# Design review: an antibody Fv against a YolD-like protein

The starting design is an antibody Fv that sits along a largely acidic helix of a YolD-like protein from Bacillota. All structures and outcomes here are computed predictions, and no binding was measured.

Target: MPIRVRAQRAQMFQSFDSLRGFREIIKQTERIIVPKRELSNDDLELLDRTVHQVQPGMVIKVIYYDKGQYVQFKGKVAKLDFENKKIQIVKKTLDLNDIVEMDIE

Starting design: VH: EVQLVQSGAEVKKPGESLKISCKGSGYDTSLYTVGWVRQMPGKGLEWMGIIFWFFEIPRYSPSFQGQVTISADKSITTAYLQWSSLKASDTAMYYCARYDTGSSSGLDHWGQGTLVTVSS VL: DIVMTQTPLSSPVTLGQPASISCRSSQSLLNSNGKNKLYWLQQRPGQPPRLLIYEASNRASGVPDRFSGSGAGTDFTLKISRVEAEDVGVYYCMQRKSKFYTFGGGTKVEIK

Numbering is sequential along each chain, not by an antibody scheme. Heavy-chain F52, F54 and F55 in CDR-H2 cover a patch that includes target L44, L47, V51 and L96. Salt bridges reach target E38, D42, E45 and R49, and both chains hydrogen-bond to target N41.

## The acidic edge and the helix face

The first design combines heavy-chain R59H and light-chain K37H. In the parent sequence, meaning the best so far, the arginine pairs with target E38 and hydrogen-bonds to N41 and the L39 backbone, while the lysine pairs with target D42. With both replacements, binding is expected to fall sharply. No reliable pose emerges. Histidine is shorter and mostly neutral, so it probably sustains neither salt bridge.

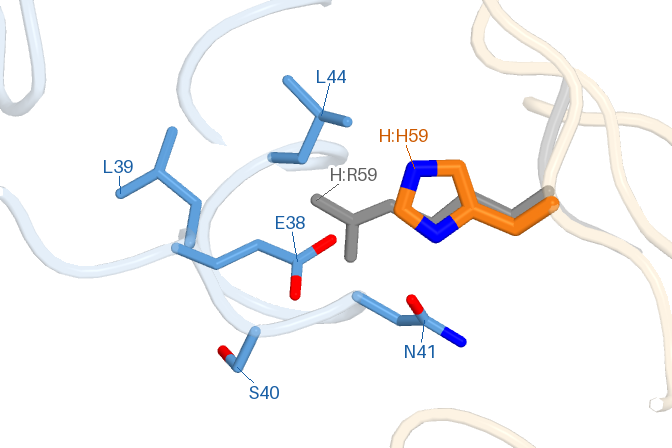
Heavy-chain R59H laid onto the parent's pose, with the old side chain gray, the new one orange, and target residues including E38 and N41 blue. Only one of the repeated predictions is pictured each time, with dashes for its possible hydrogen bonds; some don't hold up in repeat predictions, and the text doesn't count them.

Heavy-chain F54W and R59E alter the same arginine and a ring that rests on target V51, F82 and L96. In this variant, the predicted association is far weaker than in the parent sequence. Its placement is uncertain. Glutamate could repel target E38 and tryptophan could crowd the patch, but their effects cannot be separated.

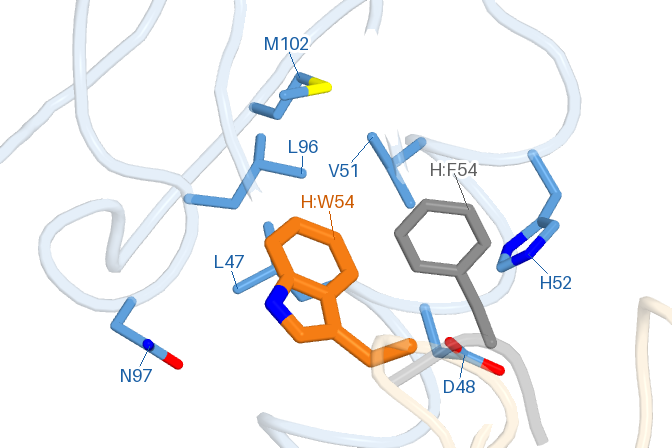
Heavy-chain F54W beside target D48, V51, H52 and L96.

Heavy-chain F52Y and Y99L replace a ring lying against target N41, L44 and E45 and a tyrosine that grazes E45. The variant is modelled as a much weaker binder than the parent sequence. There is no dependable pose to inspect, though an added hydroxyl may be hard to accommodate against the helix.

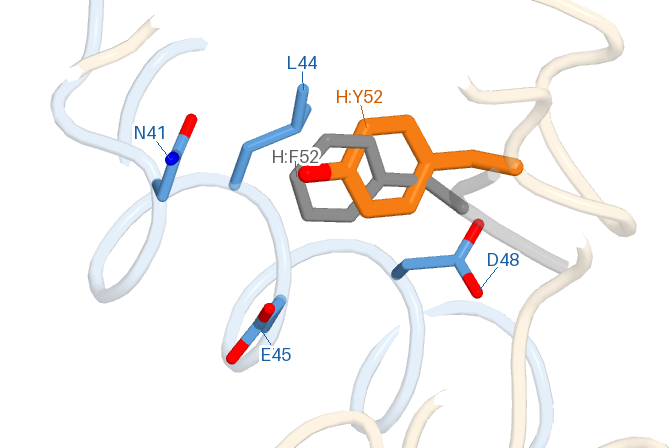
Heavy-chain F52Y with target N41, L44, E45 and D48.

## Target H52 and the surface under CDR-H2

Heavy-chain S30F replaces a CDR-H1 serine that touches and hydrogen-bonds to target H52. Binding is expected to increase relative to the parent sequence. The phenylalanine packs against that histidine without the hydrogen bond, and heavy-chain I50 loses contact with target N41. The broader ring surface plausibly outweighs these losses. S30F is carried forward.

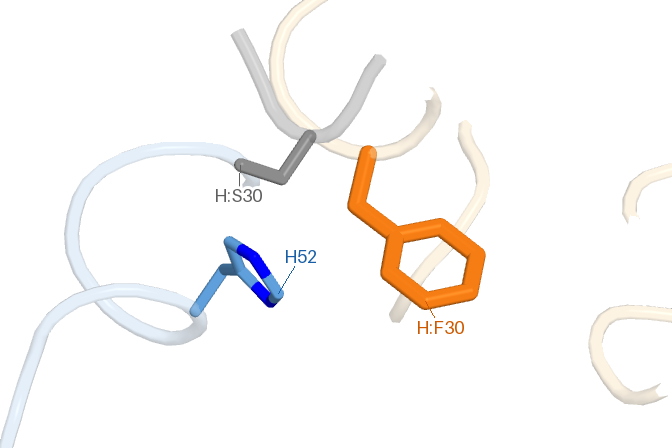
Heavy-chain S30F next to target H52.

Heavy-chain F52Y now comes with F55L. The first ring contacts target N41, L44 and E45, and the second spans L44, L47, D48, V51 and L96. Predicted binding is weaker than in the parent sequence. The tyrosine trades target N41 for D48, while the leucine keeps only L47 and D48. Either the shifted ring or the reduced hydrophobic cover could be responsible.

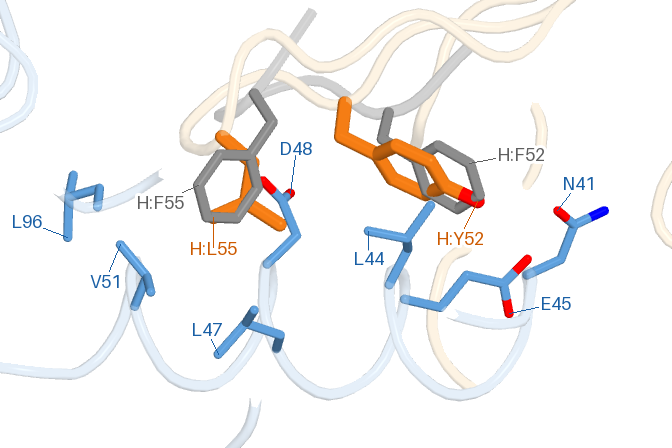
Heavy-chain F52Y and F55L near target N41, L44, L47 and D48.

Heavy-chain W53V and R59N replace a tryptophan that skims target D48 and the arginine that engages E38, L39 and N41. This design is predicted to be a weaker binder than the parent sequence. Asparagine keeps only the hydrogen bond to target N41, and heavy-chain F55 loses its backbone bond to target D48 and its contact with L96. The missing salt bridge is a likely contributor.

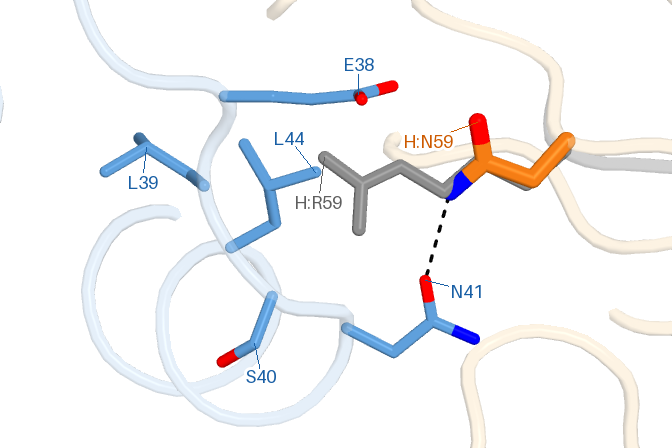
Heavy-chain R59N facing target E38, L39 and N41.

Heavy-chain F30Y and light-chain Y101K change the ring on target H52 and a tyrosine that packs and hydrogen-bonds at target N41. Binding is expected to drop far below that of the parent sequence. The complex is not placed with confidence. Losing the support for N41 seems the more disruptive change, although neither replacement is tested alone.

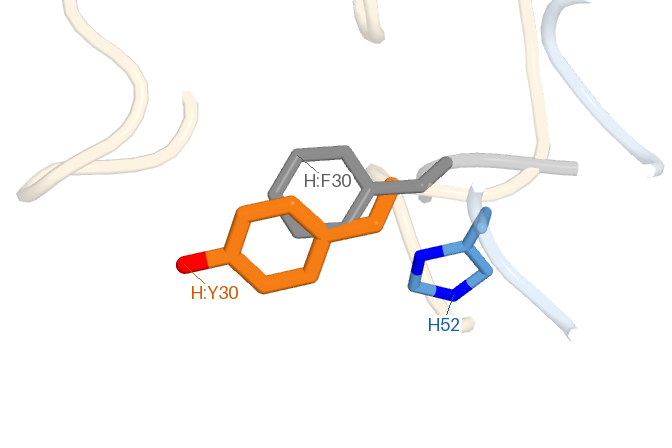
Heavy-chain F30Y laid onto the parent's pose beside target H52.

Heavy-chain F55L, by itself, shrinks the side chain spanning target L44, L47, D48, V51 and L96. The modelled interaction is about as strong as in the parent sequence, which is retained. Leucine holds target L47 and D48 and makes backbone hydrogen bonds to D48 and K85, which apparently suffices. This points to F52Y as the liability when the two were paired.

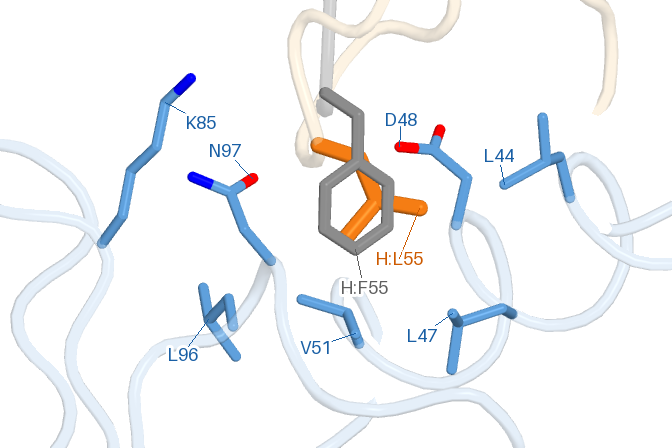
Heavy-chain F55L among target L47, D48, K85 and L96.

Heavy-chain F54Y adds a hydroxyl to the ring on target V51, F82 and L96. The variant is essentially no different from the parent sequence in predicted binding and is not kept. Tyrosine gains a hydrogen bond to target H52 but leaves L96, and heavy-chain F55 leaves target L44. The gains and losses seem to cancel.

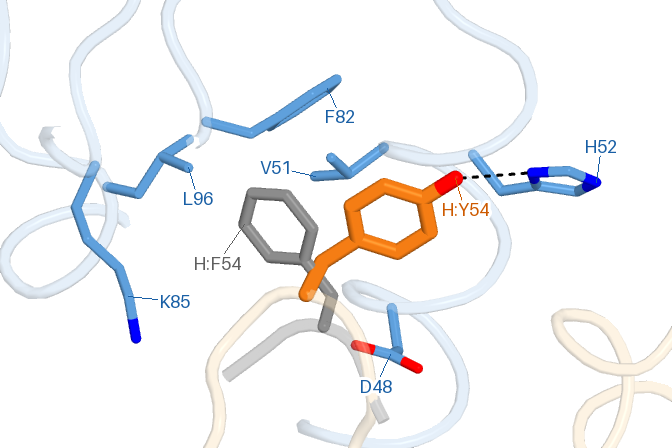
Heavy-chain F54Y with target V51, H52, F82 and L96.

Heavy-chain L31P and F52Y replace a leucine resting on target R49 and the ring over N41, L44 and E45. Binding is expected to decrease relative to the parent sequence. Proline makes no lasting contact, tyrosine keeps only target L44, and heavy-chain T101 stops packing against target E45. Thinner coverage of the helix probably explains the decline.

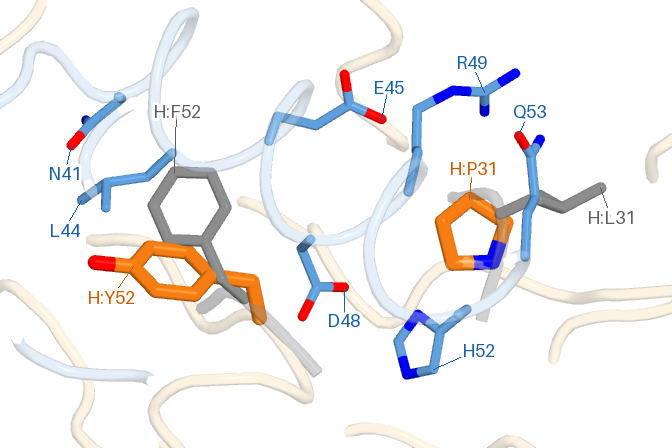
Heavy-chain L31P and F52Y along target L44, E45 and R49.

## The CDR-H2 loop and the middle of the helix

Heavy-chain W53P and E56Q change a tryptophan that only brushes target D48 and a glutamate with no stable contact. In this variant, predicted binding is stronger than in the parent sequence. Neither new residue adds a contact, but heavy-chain Y32, F52 and F54 now reach target R49, D48 and H52, respectively. Proline may shape the loop favorably, and glutamine may ease repulsion from the acidic surface. Both are carried forward.

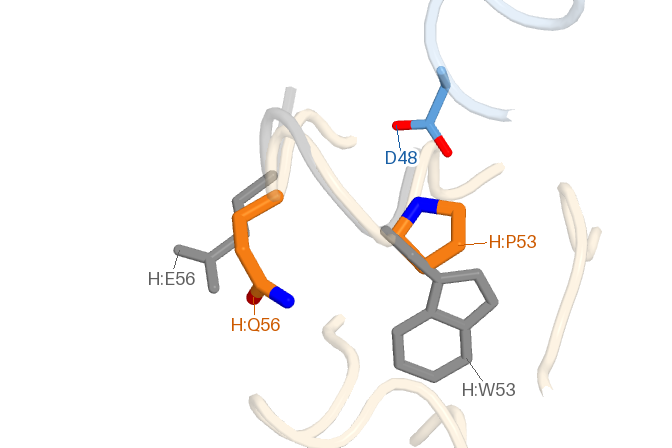
Heavy-chain W53P and E56Q near target D48.

Heavy-chain F52Y and D100H alter the ring on target N41, L44, E45 and D48 and an aspartate that pairs with R49 while lying close to E45. The result is computed to be a far weaker binder than the parent sequence. Tyrosine hydrogen-bonds to target N41, but histidine finds no steady partner, and heavy-chain F55 loses its backbone bond to target D48. The lost salt bridge and a disturbed CDR-H2 may both contribute.

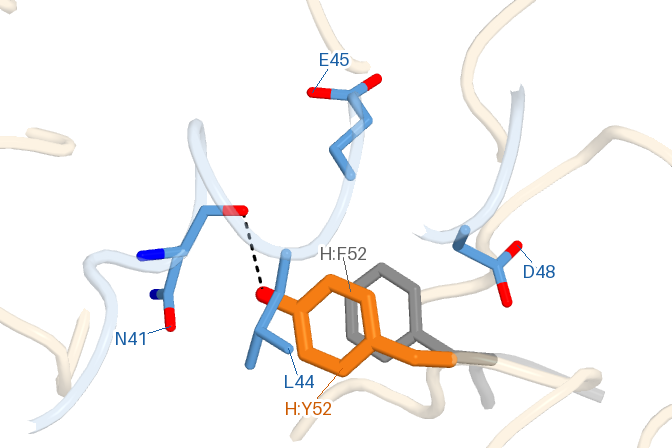
Heavy-chain F52Y against target N41, L44, E45 and D48.

Heavy-chain F52M and P53K replace that same ring and the proline in glancing contact with target D48. Binding is expected to decline steeply from the parent sequence. No trustworthy pose results. Two flexible side chains may forfeit both the flat packing surface and the loop's restraint.

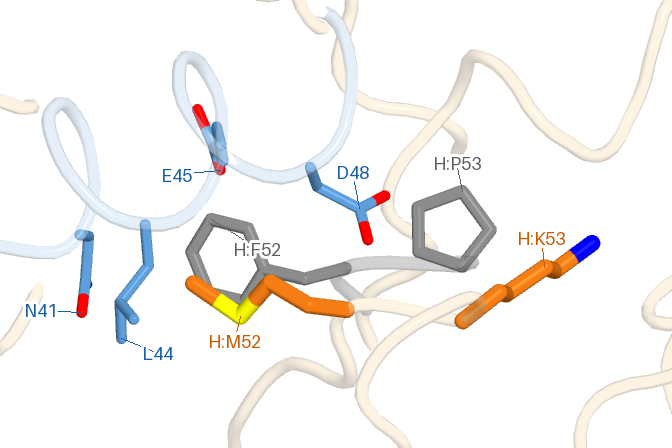
Heavy-chain F52M and P53K with target N41, L44, E45 and D48.

Heavy-chain T33Y and G102Y put large rings in place of a threonine against target E45 and a glycine that just reaches R49. The predicted interaction is much weaker than in the parent sequence. The pose is unresolved, so crowding against the helix is only a plausible explanation.

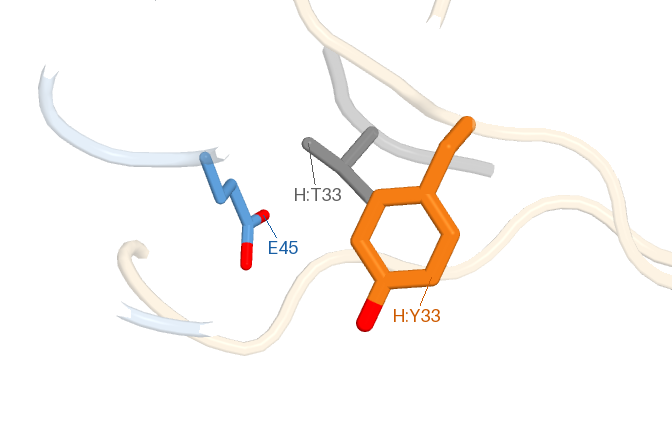
Heavy-chain T33Y beside target E45.

Heavy-chain F55L returns with P58T. Here the phenylalanine touches target L44, L47, D48 and L96, while the proline has no persistent contact. This design is predicted to be a stronger binder than the parent sequence. Leucine keeps all of these but L96, and threonine stays off the target. Heavy-chain Q56 now hydrogen-bonds to the target F82 backbone, lies against K85 and bonds to it through its own backbone. The pair may let the loop settle closer, and both are carried forward.

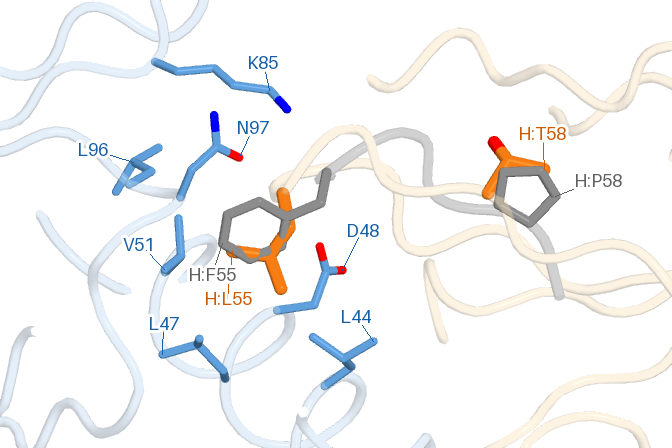
Heavy-chain F55L and P58T near target L44, L47, D48 and K85.

Heavy-chain F52H puts a smaller, polar ring in place of the one covering target N41, L44, E45 and D48. Binding is expected to decrease relative to the parent sequence. Histidine retains those neighbors and adds a hydrogen bond to target N41, so the contacts do not explain the loss. Burying a polar ring may cost more than the bond returns.

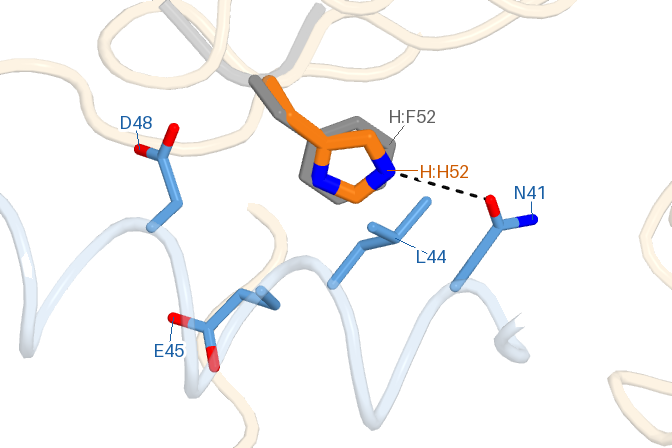
Heavy-chain F52H over target N41, L44, E45 and D48.

## Around target E45 and R49

Heavy-chain Y99N and D100E change the tyrosine grazing target E45 and the aspartate paired with R49. Modelled binding is about as strong as in the parent sequence, and neither is kept. Asparagine hydrogen-bonds to target E45, which also gains a salt bridge from light-chain R96. These gains may be offset because the new glutamate scarcely reaches target R49 and heavy-chain T101 loses contacts with target E45.

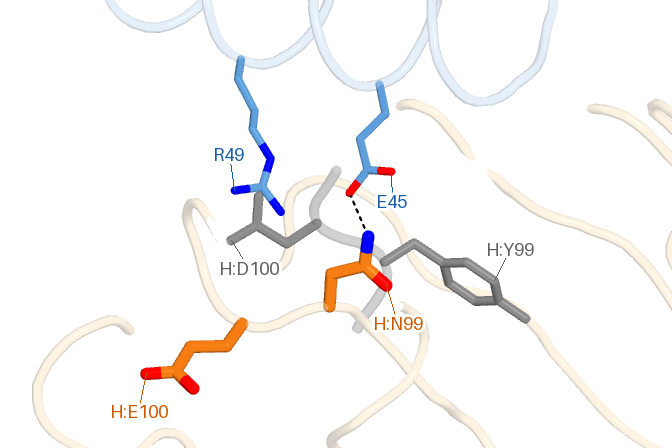
Heavy-chain Y99N and D100E facing target E45 and R49.

Heavy-chain Y32N replaces a tyrosine that now only skims target H52. The variant is predicted to bind much like the parent sequence and is not adopted. Asparagine has no steady contact, as expected of a peripheral position. Heavy-chain T101 gains a hydrogen bond to target R49, while heavy-chain Q56 loses one to target K85.

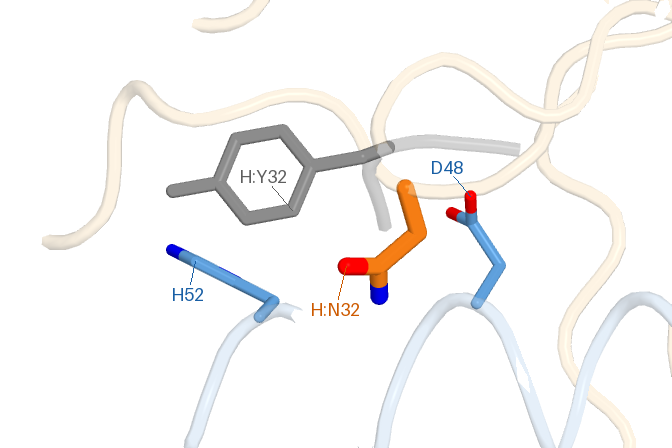
Heavy-chain Y32N near target D48 and H52.

## The whole interface

The best design carries heavy-chain S30F, W53P, F55L, E56Q and P58T, with the light chain unchanged. It is predicted to bind far better than the starting design, and its interface is modelled with confidence.

Final design: VH: EVQLVQSGAEVKKPGESLKISCKGSGYDTFLYTVGWVRQMPGKGLEWMGIIFPFLQITRYSPSFQGQVTISADKSITTAYLQWSSLKASDTAMYYCARYDTGSSSGLDHWGQGTLVTVSS VL: DIVMTQTPLSSPVTLGQPASISCRSSQSLLNSNGKNKLYWLQQRPGQPPRLLIYEASNRASGVPDRFSGSGAGTDFTLKISRVEAEDVGVYYCMQRKSKFYTFGGGTKVEIK

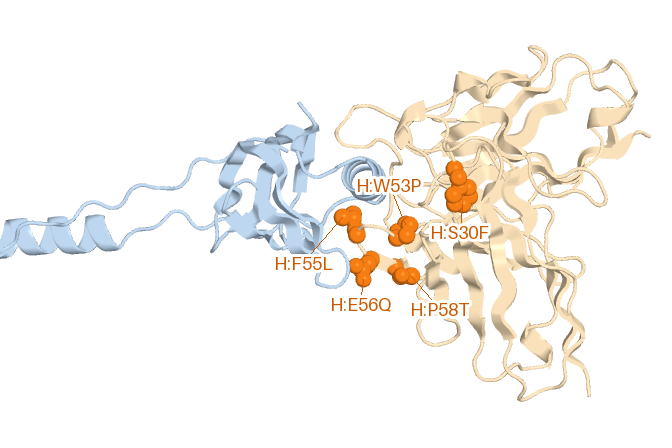
The final complex, with the target pale blue, the binder pale orange, and side chains that differ from the start as orange spheres.

The predictions favor positive partners for the target's acidic edge: heavy-chain R59 and light-chain K99 at target E38, and light-chain K37 and R96 at target D42. Light-chain Y101 supplies a hydrogen bond to target N41, and acidic heavy-chain D100 meets target R49.

On the helix face, they favor phenylalanine at heavy-chain 52, phenylalanine or tyrosine at 54, and leucine or phenylalanine at 55, with the loop backbone bonding to target D48 and K85. Heavy-chain P53 with Q56, and L55 with T58, help as pairs, probably through loop shape. Phenylalanine is preferred to serine at heavy-chain 30, although it is not among the final design's steady contacts.

The predictions argue against polar rings at heavy-chain 52, even where they add hydrogen bonds. On the evidence of paired replacements, they also disfavor removing the positive charge at heavy-chain 59, placing lysine at light-chain 101, or adding bulk at heavy-chain 33 and 102.